The target is a YbaK/aminoacyl-tRNA synthetase-associated domain-containing protein from Chloroflexota.

Target sequence: MSIPGYDENLRLLQESGVPFAIHEHEPYTNHQEMGDKLPFPIEALLKTIAFRVKDSFWILAGIRAPDRADYKKLATLFGIKRGDIVAGSPEEILSDLGQEIGGVGPLSCHENVKVVIDQNLLPLGKVYCGMGRRDITLEIQLNDLLKIANAQVELIVK

Starting minibinder: MEEYERAKKIFEEAFERAVKEFKERNPNLDKEKLKKVIKALKKVFDYLIDSGVLDYDIFVDRLANKLAEEFDDLDDEIYYLFKDAYYSVYSER

Predicted starting complex, target first:
């Protein structure tokens, strides 16, 4: 099945020339399941949450798997009200980002998408994250990911 | 839809366990506040189930943050109670 955002992100990675690996697996519904079945530590998981800002732009927030996103910090960072940050539906994420909910990664080729990576991920070298499909995990060096995503690095967890 | 129904069953059992544990841990909470908290929790839970969210990390994030809009003194407790309940139910499979 074609997932346009995944295809775009794969092309972006290939054109970048950085080393990366793609891991195919069954879709997972939580990071514990992924950690149990894939050969990498749960601490290296970068989970991505897609936030829609009131028909304006998207935020792709990358945080450590056990951490909790802080909506107040995100609102302050972007100069918006907390109430303007809403949950994107599965349909909106697919149509606007070309990505499957549950497989969202911190990469997008789209203009109205802002990527923020939580500073607590900085000690990691290699990370494992989504890139648009629920059955695919991207393995990449965090510093390369930050550059390719044009990511801001901020404290965005509670 | 088999994946959705499986996830829904786990979330439903986790929700029941989390609410029960919340009541047990807060025996001195005002009865009217408790009633309001559980009502708000159920409303948000049902909304998330109906929206088709299958991913636990997204589900619990949205559940706790919606509760924080009315009860910002309880959202962390609910987050961790639901997390504990979810992984308990999940591990029984």
């Amino acid at each position: 099945m074609s997932i346009p955002g995944y295809d775009e992100n794969l092309r972006l990675l290939q054109e970048s020339g950085v080393p990366f690996a793609i891991h195919e697996h069954e879709p997972y519904t939580n990071h514990q399941e992924m950690g149990d079945k894939l050969p990498f530590p749960i601490e290296a998981l970068l989970k991505t949450i897609a936030f829609r800002v009131k028909d304006s732009f998207w935020i792709l927030a990358g945080i450590r798997a056990p951490d909790r996103a802080d909506y107040k910090k995100l609102a302050t960072l972007f100069g918006i009200k907390r109430g303007d940050i809403v949950a994107g539906s599965p349909e909106e994420i697919l149509s606007d980002l070309g990505q499957e909910i549950g497989g969202v990664g911190p990469l997008s080729c789209h203009e109205n998408v802002k990527v923020v990576i939580d500073q607590n991920l900085l000690p990691l070298g290699k990370v494992y994250c989504g890139m648009g499909r629920r059955d695919i995990t991207l393995e990449i060096q965090l510093n390369d990911l930050l550059k390719i995503a044009n990511a801001q690095v901020e404290l965005i967890v509670k | 839809m088999e994946e959705y129904e499986r996830a829904k069953k786990i979330f439903e059992e986790a929700f029941e366990r989390a609410v029960k544990e919340f009541k047990e841990r807060n025996p001195n909470l005002d009865k009217e506040k408790l009633k309001k908290v559980i009502k708000a929790l159920k409303k948000v839970f049902d909304y998330l189930i109906d929206s088709g969210v299958l991913d636990y990390d997204i589900f619990v994030d949205r559940l706790a943050n919606k509760l924080a809009e009315e009860f910002d003194d309880l959202d962390d407790e609910i987050y961790y109670l639901f997390k504990d309940a979810y992984y308990s139910v999940y591990s029984e499979r």

All structures and outcomes here come from computational prediction, not from an assay.

Introduced into the starting design, our baseline, Tyr90Ala produces a large loss in predicted binding. Tyr90, on binder helix 4, hydrogen-bonds to target Glu33 and lies against it. Alanine's methyl group can do little of that work, which is the likely cause, though the mutant cannot be placed reliably on the target.

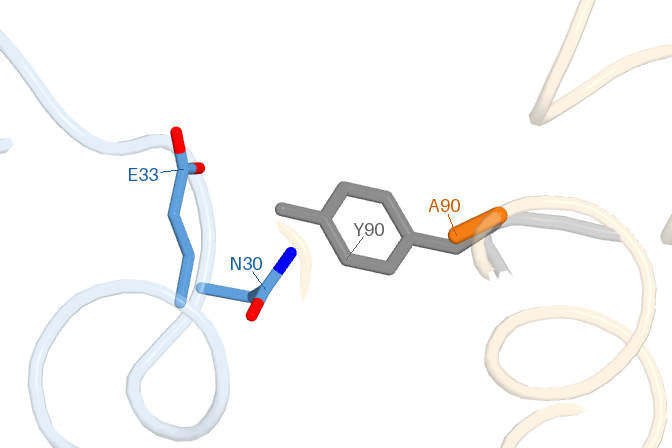
Tyr90Ala overlaid on the baseline pose, with the old side chain gray, the new one orange, and target Asn30 and Glu33 blue. Only one of the repeated predictions is pictured each time, with dashes for its possible hydrogen bonds; only those that persist from model to model count as bonds in the text.

The Asp75Ser mutant, also on helix 4, is predicted to bind far worse than the baseline. Asp75 forms salt bridges with target Arg68 and Lys158. The mutant's pose is uncertain, but neutral serine presumably cannot replace an acid beside these positive charges.

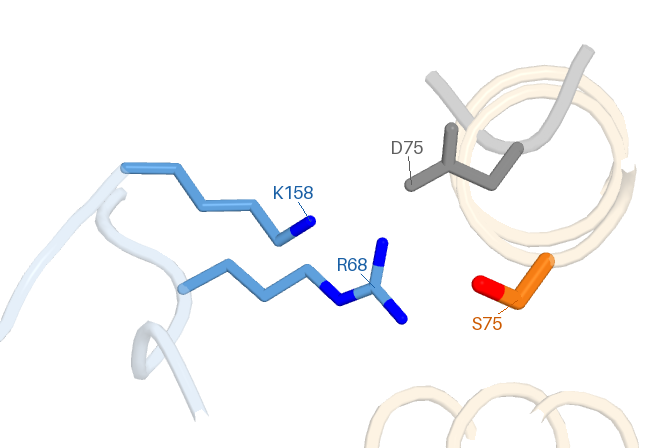
Asp75Ser with target Arg68 and Lys158.

The computed outcome of Ser51Arg, on helix 2, is a loss in binding. Ser51 only grazes target Pro90, and no dependable pose emerges with arginine, so the contacts leave this result unexplained.

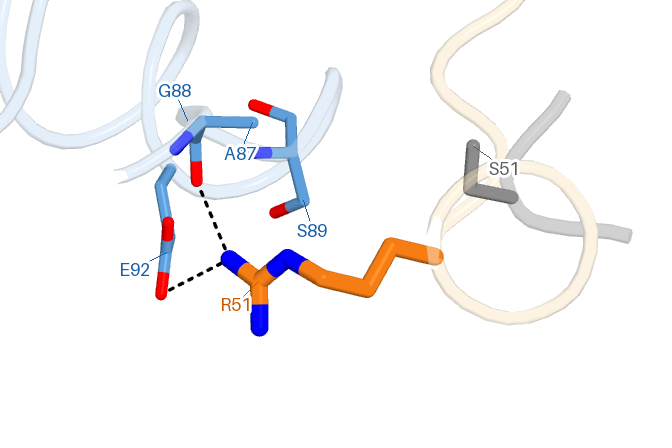
Ser51Arg with target Ala87, Gly88, Ser89 and Glu92.

With Tyr90Arg, the binder is expected to bind much less readily. Arginine might seem a natural partner for target Glu33, yet the model finds no convincing arrangement. Together with the alanine result, this suggests that the ring supplies something a complementary charge cannot.

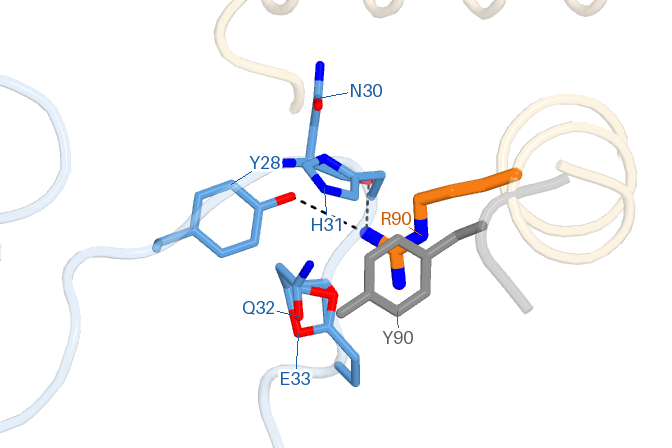
Tyr90Arg with target Asn30, Gln32, Glu33 and their neighbors.

Tyr90Trp renders the binder more potent in the prediction. The hydrogen bond to target Glu33 goes, but the larger ring rests against both Gln32 and Glu33. Across the side chains tried here, aromatic surface appears to matter more than the hydroxyl. Trp90 joins the baseline.

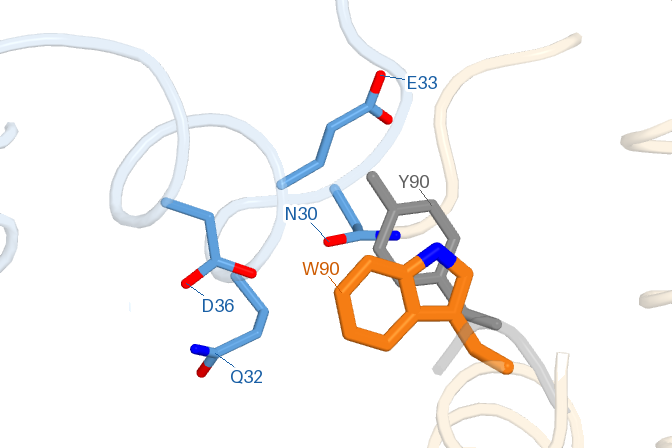
Tyr90Trp with target Asn30, Gln32, Glu33 and Asp36.

Asp57Glu, on helix 3, is strongly unfavorable for modelled binding. Asp57 sits against target His31, hydrogen-bonds to it, and forms a salt bridge with target Lys47. The mutant has no trustworthy pose, but since the charge is unchanged, the extra methylene is the likely problem.

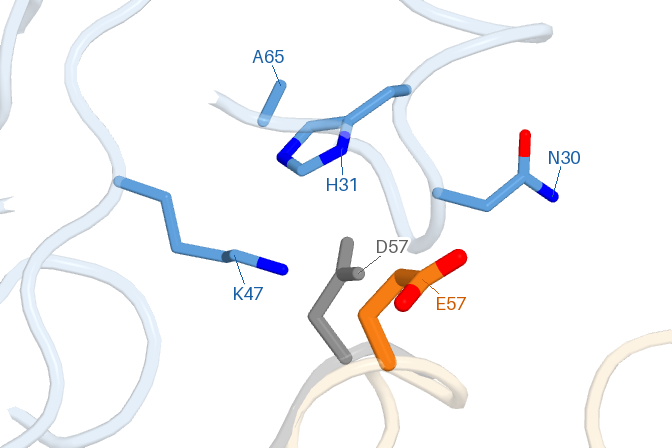
Asp57Glu overlaid on the baseline pose, with target Asn30, His31, Lys47 and Ala65.

Introduced into helix 3, Asp61Glu produces a large gain in predicted binding and is carried forward. Asp61 only hydrogen-bonds to target Tyr71. Glutamate keeps that bond, leans against the same tyrosine and adds a salt bridge to target Arg68, probably thanks to its longer reach. The pose also shifts: binder Asp55 and Asp57 gain contact with target Ile101 and Ile49, respectively, while the losses include the salt bridge from binder Glu3 to target Arg134.

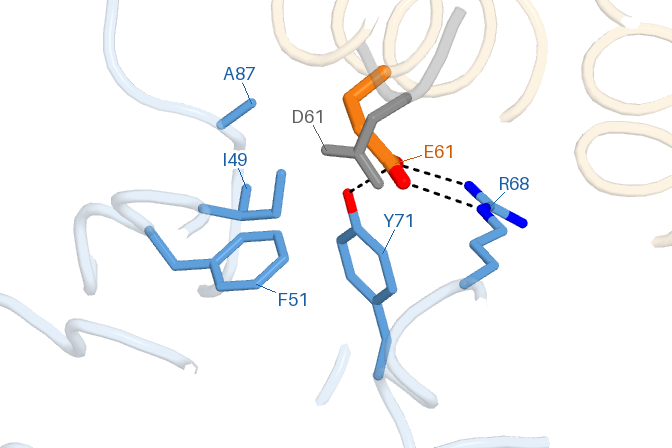
Asp61Glu with target Ile49, Arg68, Tyr71 and their neighbors.

Against this baseline, Ser51Lys is predicted to bind better, and it is kept. Serine has no steady partner here, whereas lysine lies along target Glu91 and forms a salt bridge with it. That plausibly explains the gain, but positive charge is no guarantee: arginine lost on an earlier baseline, so side-chain shape or the shifted pose may matter.

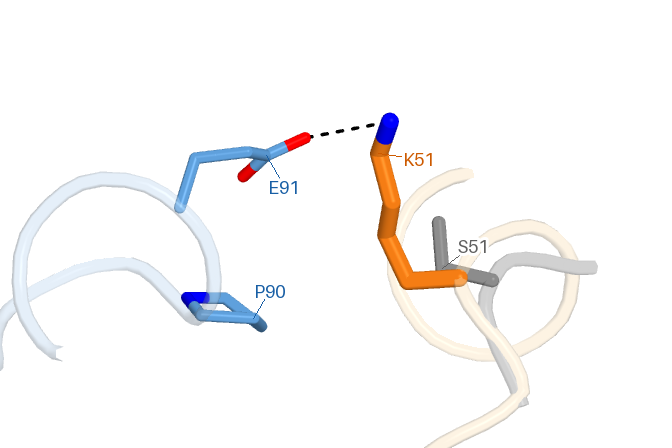
Ser51Lys with target Pro90 and Glu91.

The outcome of Asp57Glu, retried on the updated baseline, is again a large loss in computed binding. This time there is a pose to read. Glutamate retains the salt bridge to target Lys47 and touches His31, but loses the His31 hydrogen bond and the contact with target Ile49. The site seems to need aspartate's shorter geometry.

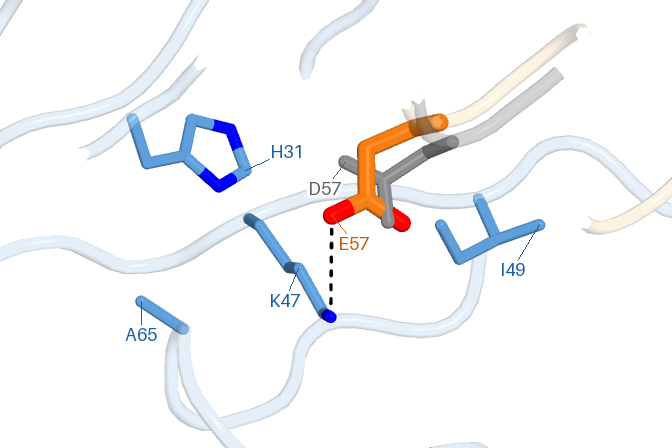
Asp57Glu with target His31, Lys47, Ile49 and Ala65.

With Tyr47Lys on helix 2, the binder is expected to bind far less readily. Tyr47 hydrogen-bonds to target Glu91, while lysine finds no lasting partner. The pose moves, and binder Leu48 loses target Pro90, binder Lys51 its salt bridge, and binder Asp57 its hydrogen bond. The tyrosine may help hold this helix in position.

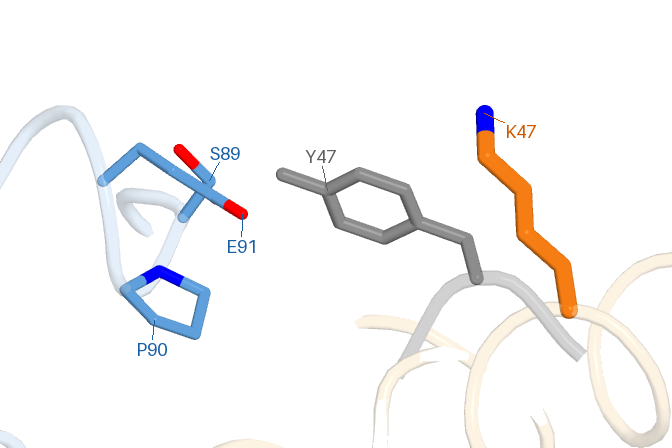
Tyr47Lys with target Ser89, Pro90 and Glu91.

Asn65Thr, on helix 3, renders the binder much less potent in the model. Asn65 hydrogen-bonds to target Tyr71 and the Ala87 backbone, and touches Val86. Threonine keeps the Tyr71 bond and sits against Tyr71 and Ala87, but gives up the backbone bond and Val86. Its short, branched side chain probably cannot span both partners as the amide does.

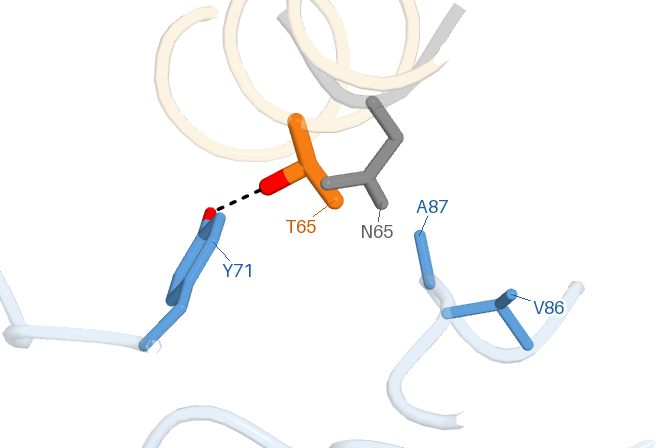
Asn65Thr with target Tyr71, Val86 and Ala87.

Asp55His, in the loop before helix 3, is strongly unfavorable for predicted binding. Aspartate rests against target Ile101, whereas histidine meets target Thr29 and Gly102. The binder shifts, and although some contacts form, its Glu61 loses the hydrogen bond to target Tyr71. The bulkier ring may be displacing the neighboring helix.

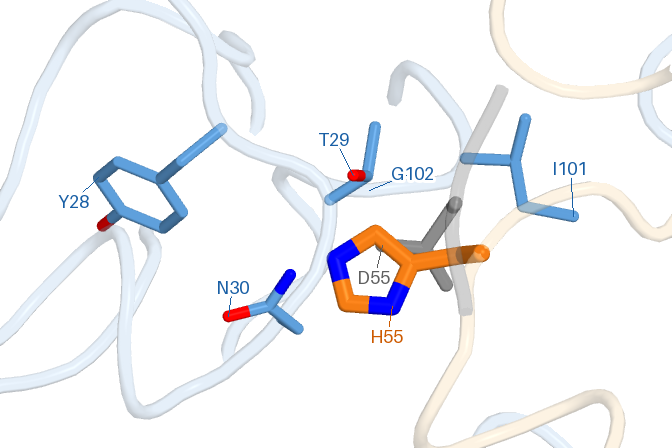
Asp55His with target Thr29, Ile101, Gly102 and their neighbors.

Introduced into helix 3, Arg62Tyr produces a large loss in computed binding. Arg62 hydrogen-bonds to the backbone of target Ala87 and lies against Ser89. Tyrosine merely touches Ala87, and in the altered pose binder Tyr47 and Leu48 lose their contacts with target Glu91 and Pro90. A flexible hydrogen-bond donor apparently suits this stretch better than a rigid ring.

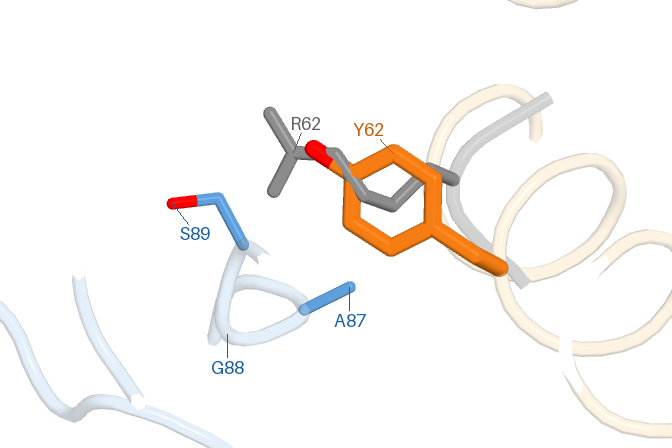
Arg62Tyr with target Ala87, Gly88 and Ser89.

The Asp75Glu mutant is predicted to bind far worse than the baseline. Asp75 now pairs with target Arg68 and Arg82, and glutamate keeps both salt bridges, so the local contacts do not explain the drop. Distant losses, including the bond from binder Tyr47 to target Glu91, hint that the extra length is accommodated at a cost elsewhere.

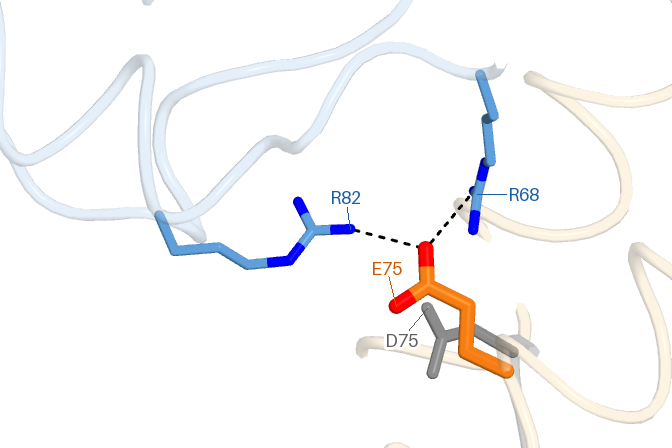
Asp75Glu with target Arg68 and Arg82.

The modelled outcome of the reversion Glu61Asp is a large loss in binding. Glu61 engages target Arg68 and Tyr71, and with the shorter acid the binder can no longer be placed with confidence. This supports the idea that reach matters here, even with Lys51 present.

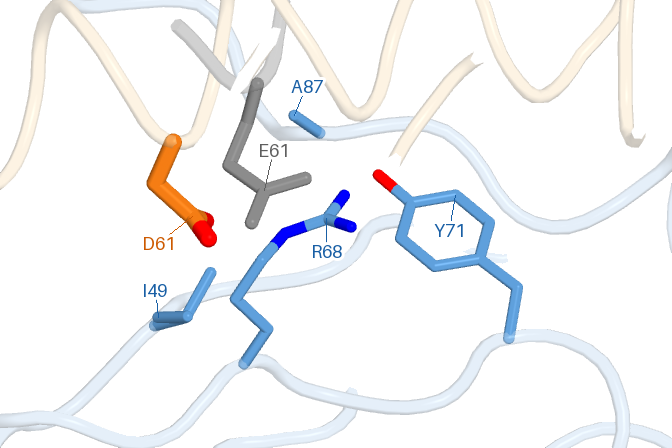
Glu61Asp with target Ile49, Arg68, Tyr71 and Ala87.

With Tyr56Phe on helix 3, the binder is expected to bind much less readily. The main-chain hydrogen bond with target Thr29 survives, but the contact with target Asn30 disappears. Only the hydroxyl is removed, so it may help seat the ring against this polar loop, although the visible change is small for such a loss.

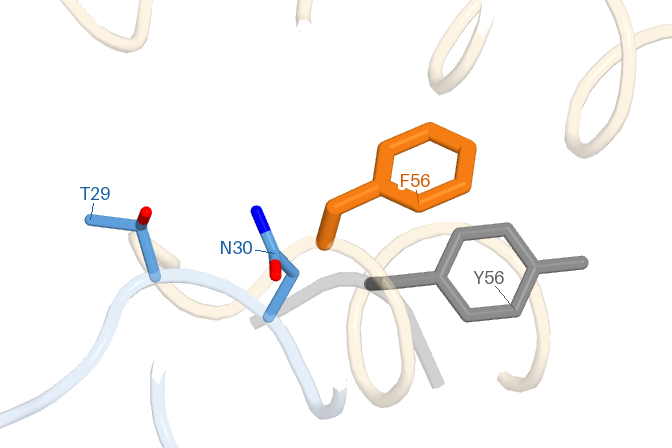
Tyr56Phe with target Thr29 and Asn30.

Ile58Asn, also on helix 3, renders the binder less potent in the prediction. Both side chains touch target Ile101, but a polar amide is probably a poorer match for that hydrocarbon. Nearby, binder Asp55 also loses its contact with Ile101.

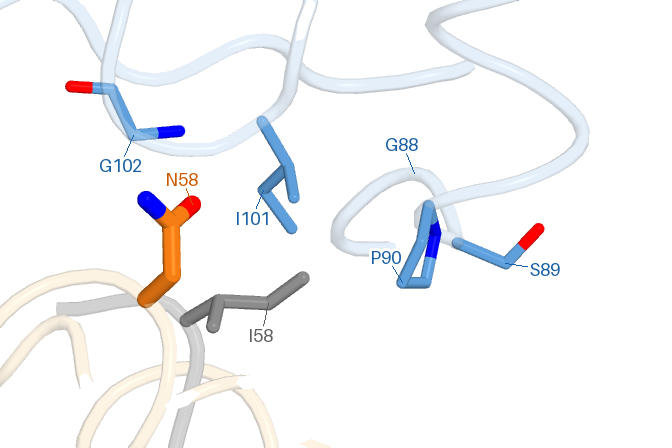
Ile58Asn with target Ile101, Gly102 and their neighbors.

Tyr47His is strongly unfavorable for computed binding. The hydrogen bond to target Glu91 goes, histidine makes no stable contact, and binder Leu48 again leaves target Pro90. Since neither lysine nor a smaller ring substitutes, the position seems to need tyrosine's long, rigidly presented hydroxyl.

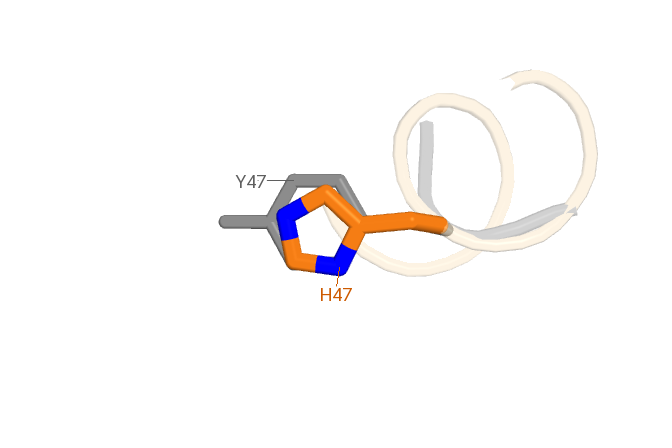
Tyr47His with the baseline overlaid on the mutant's pose and no target residue near enough to draw.

The best design overall is Ser51Lys/Asp61Glu/Tyr90Trp, which has a confidently modelled interface and is predicted to bind far better than the start.

Final sequence: MEEYERAKKIFEEAFERAVKEFKERNPNLDKEKLKKVIKALKKVFDYLIDKGVLDYDIFVERLANKLAEEFDDLDDEIYYLFKDAYYSVWSER

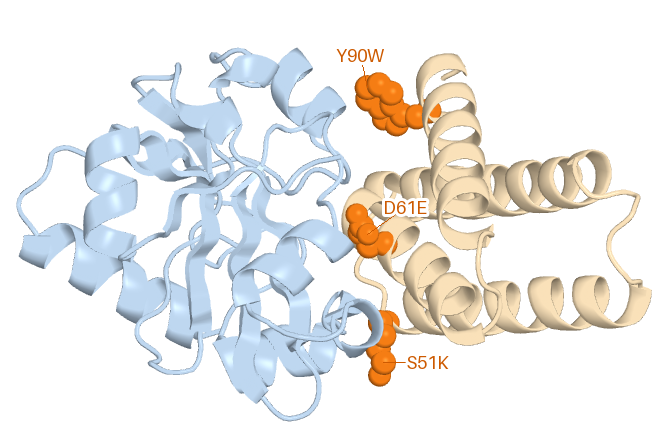
The final complex, with the target pale blue, the binder pale orange and Ser51Lys/Asp61Glu/Tyr90Trp as orange spheres.

For this target, the predictions favor acids of the right length facing its basic residues: binder Asp57 for Lys47, the longer Glu61 for Arg68 and nearby Tyr71, and Asp75 for Arg68 and Arg82. Along helix 3, they favor Tyr56 against target Asn30, hydrophobic Ile58 against target Ile101, and the donors Arg62 and Asn65 at the target's Ala87 backbone, with compact Asp55 in the preceding loop. On helix 2, Tyr47 and Lys51 share target Glu91, while on helix 4 a broad aromatic, Trp90, covers target Gln32 and Glu33. Binder Asp76, Tyr79, Tyr86 and Tyr87 also make contact, but their importance is untested.

The predictions disfavor a small or charged residue at binder position 90, a polar one at 58, the rings tried at 55 and 62, and giving up tyrosine at 47 or 56. They also warn against relying on charge alone or treating aspartate and glutamate as interchangeable: the same extra methylene helps greatly at 61 and costs heavily at 57 and 75.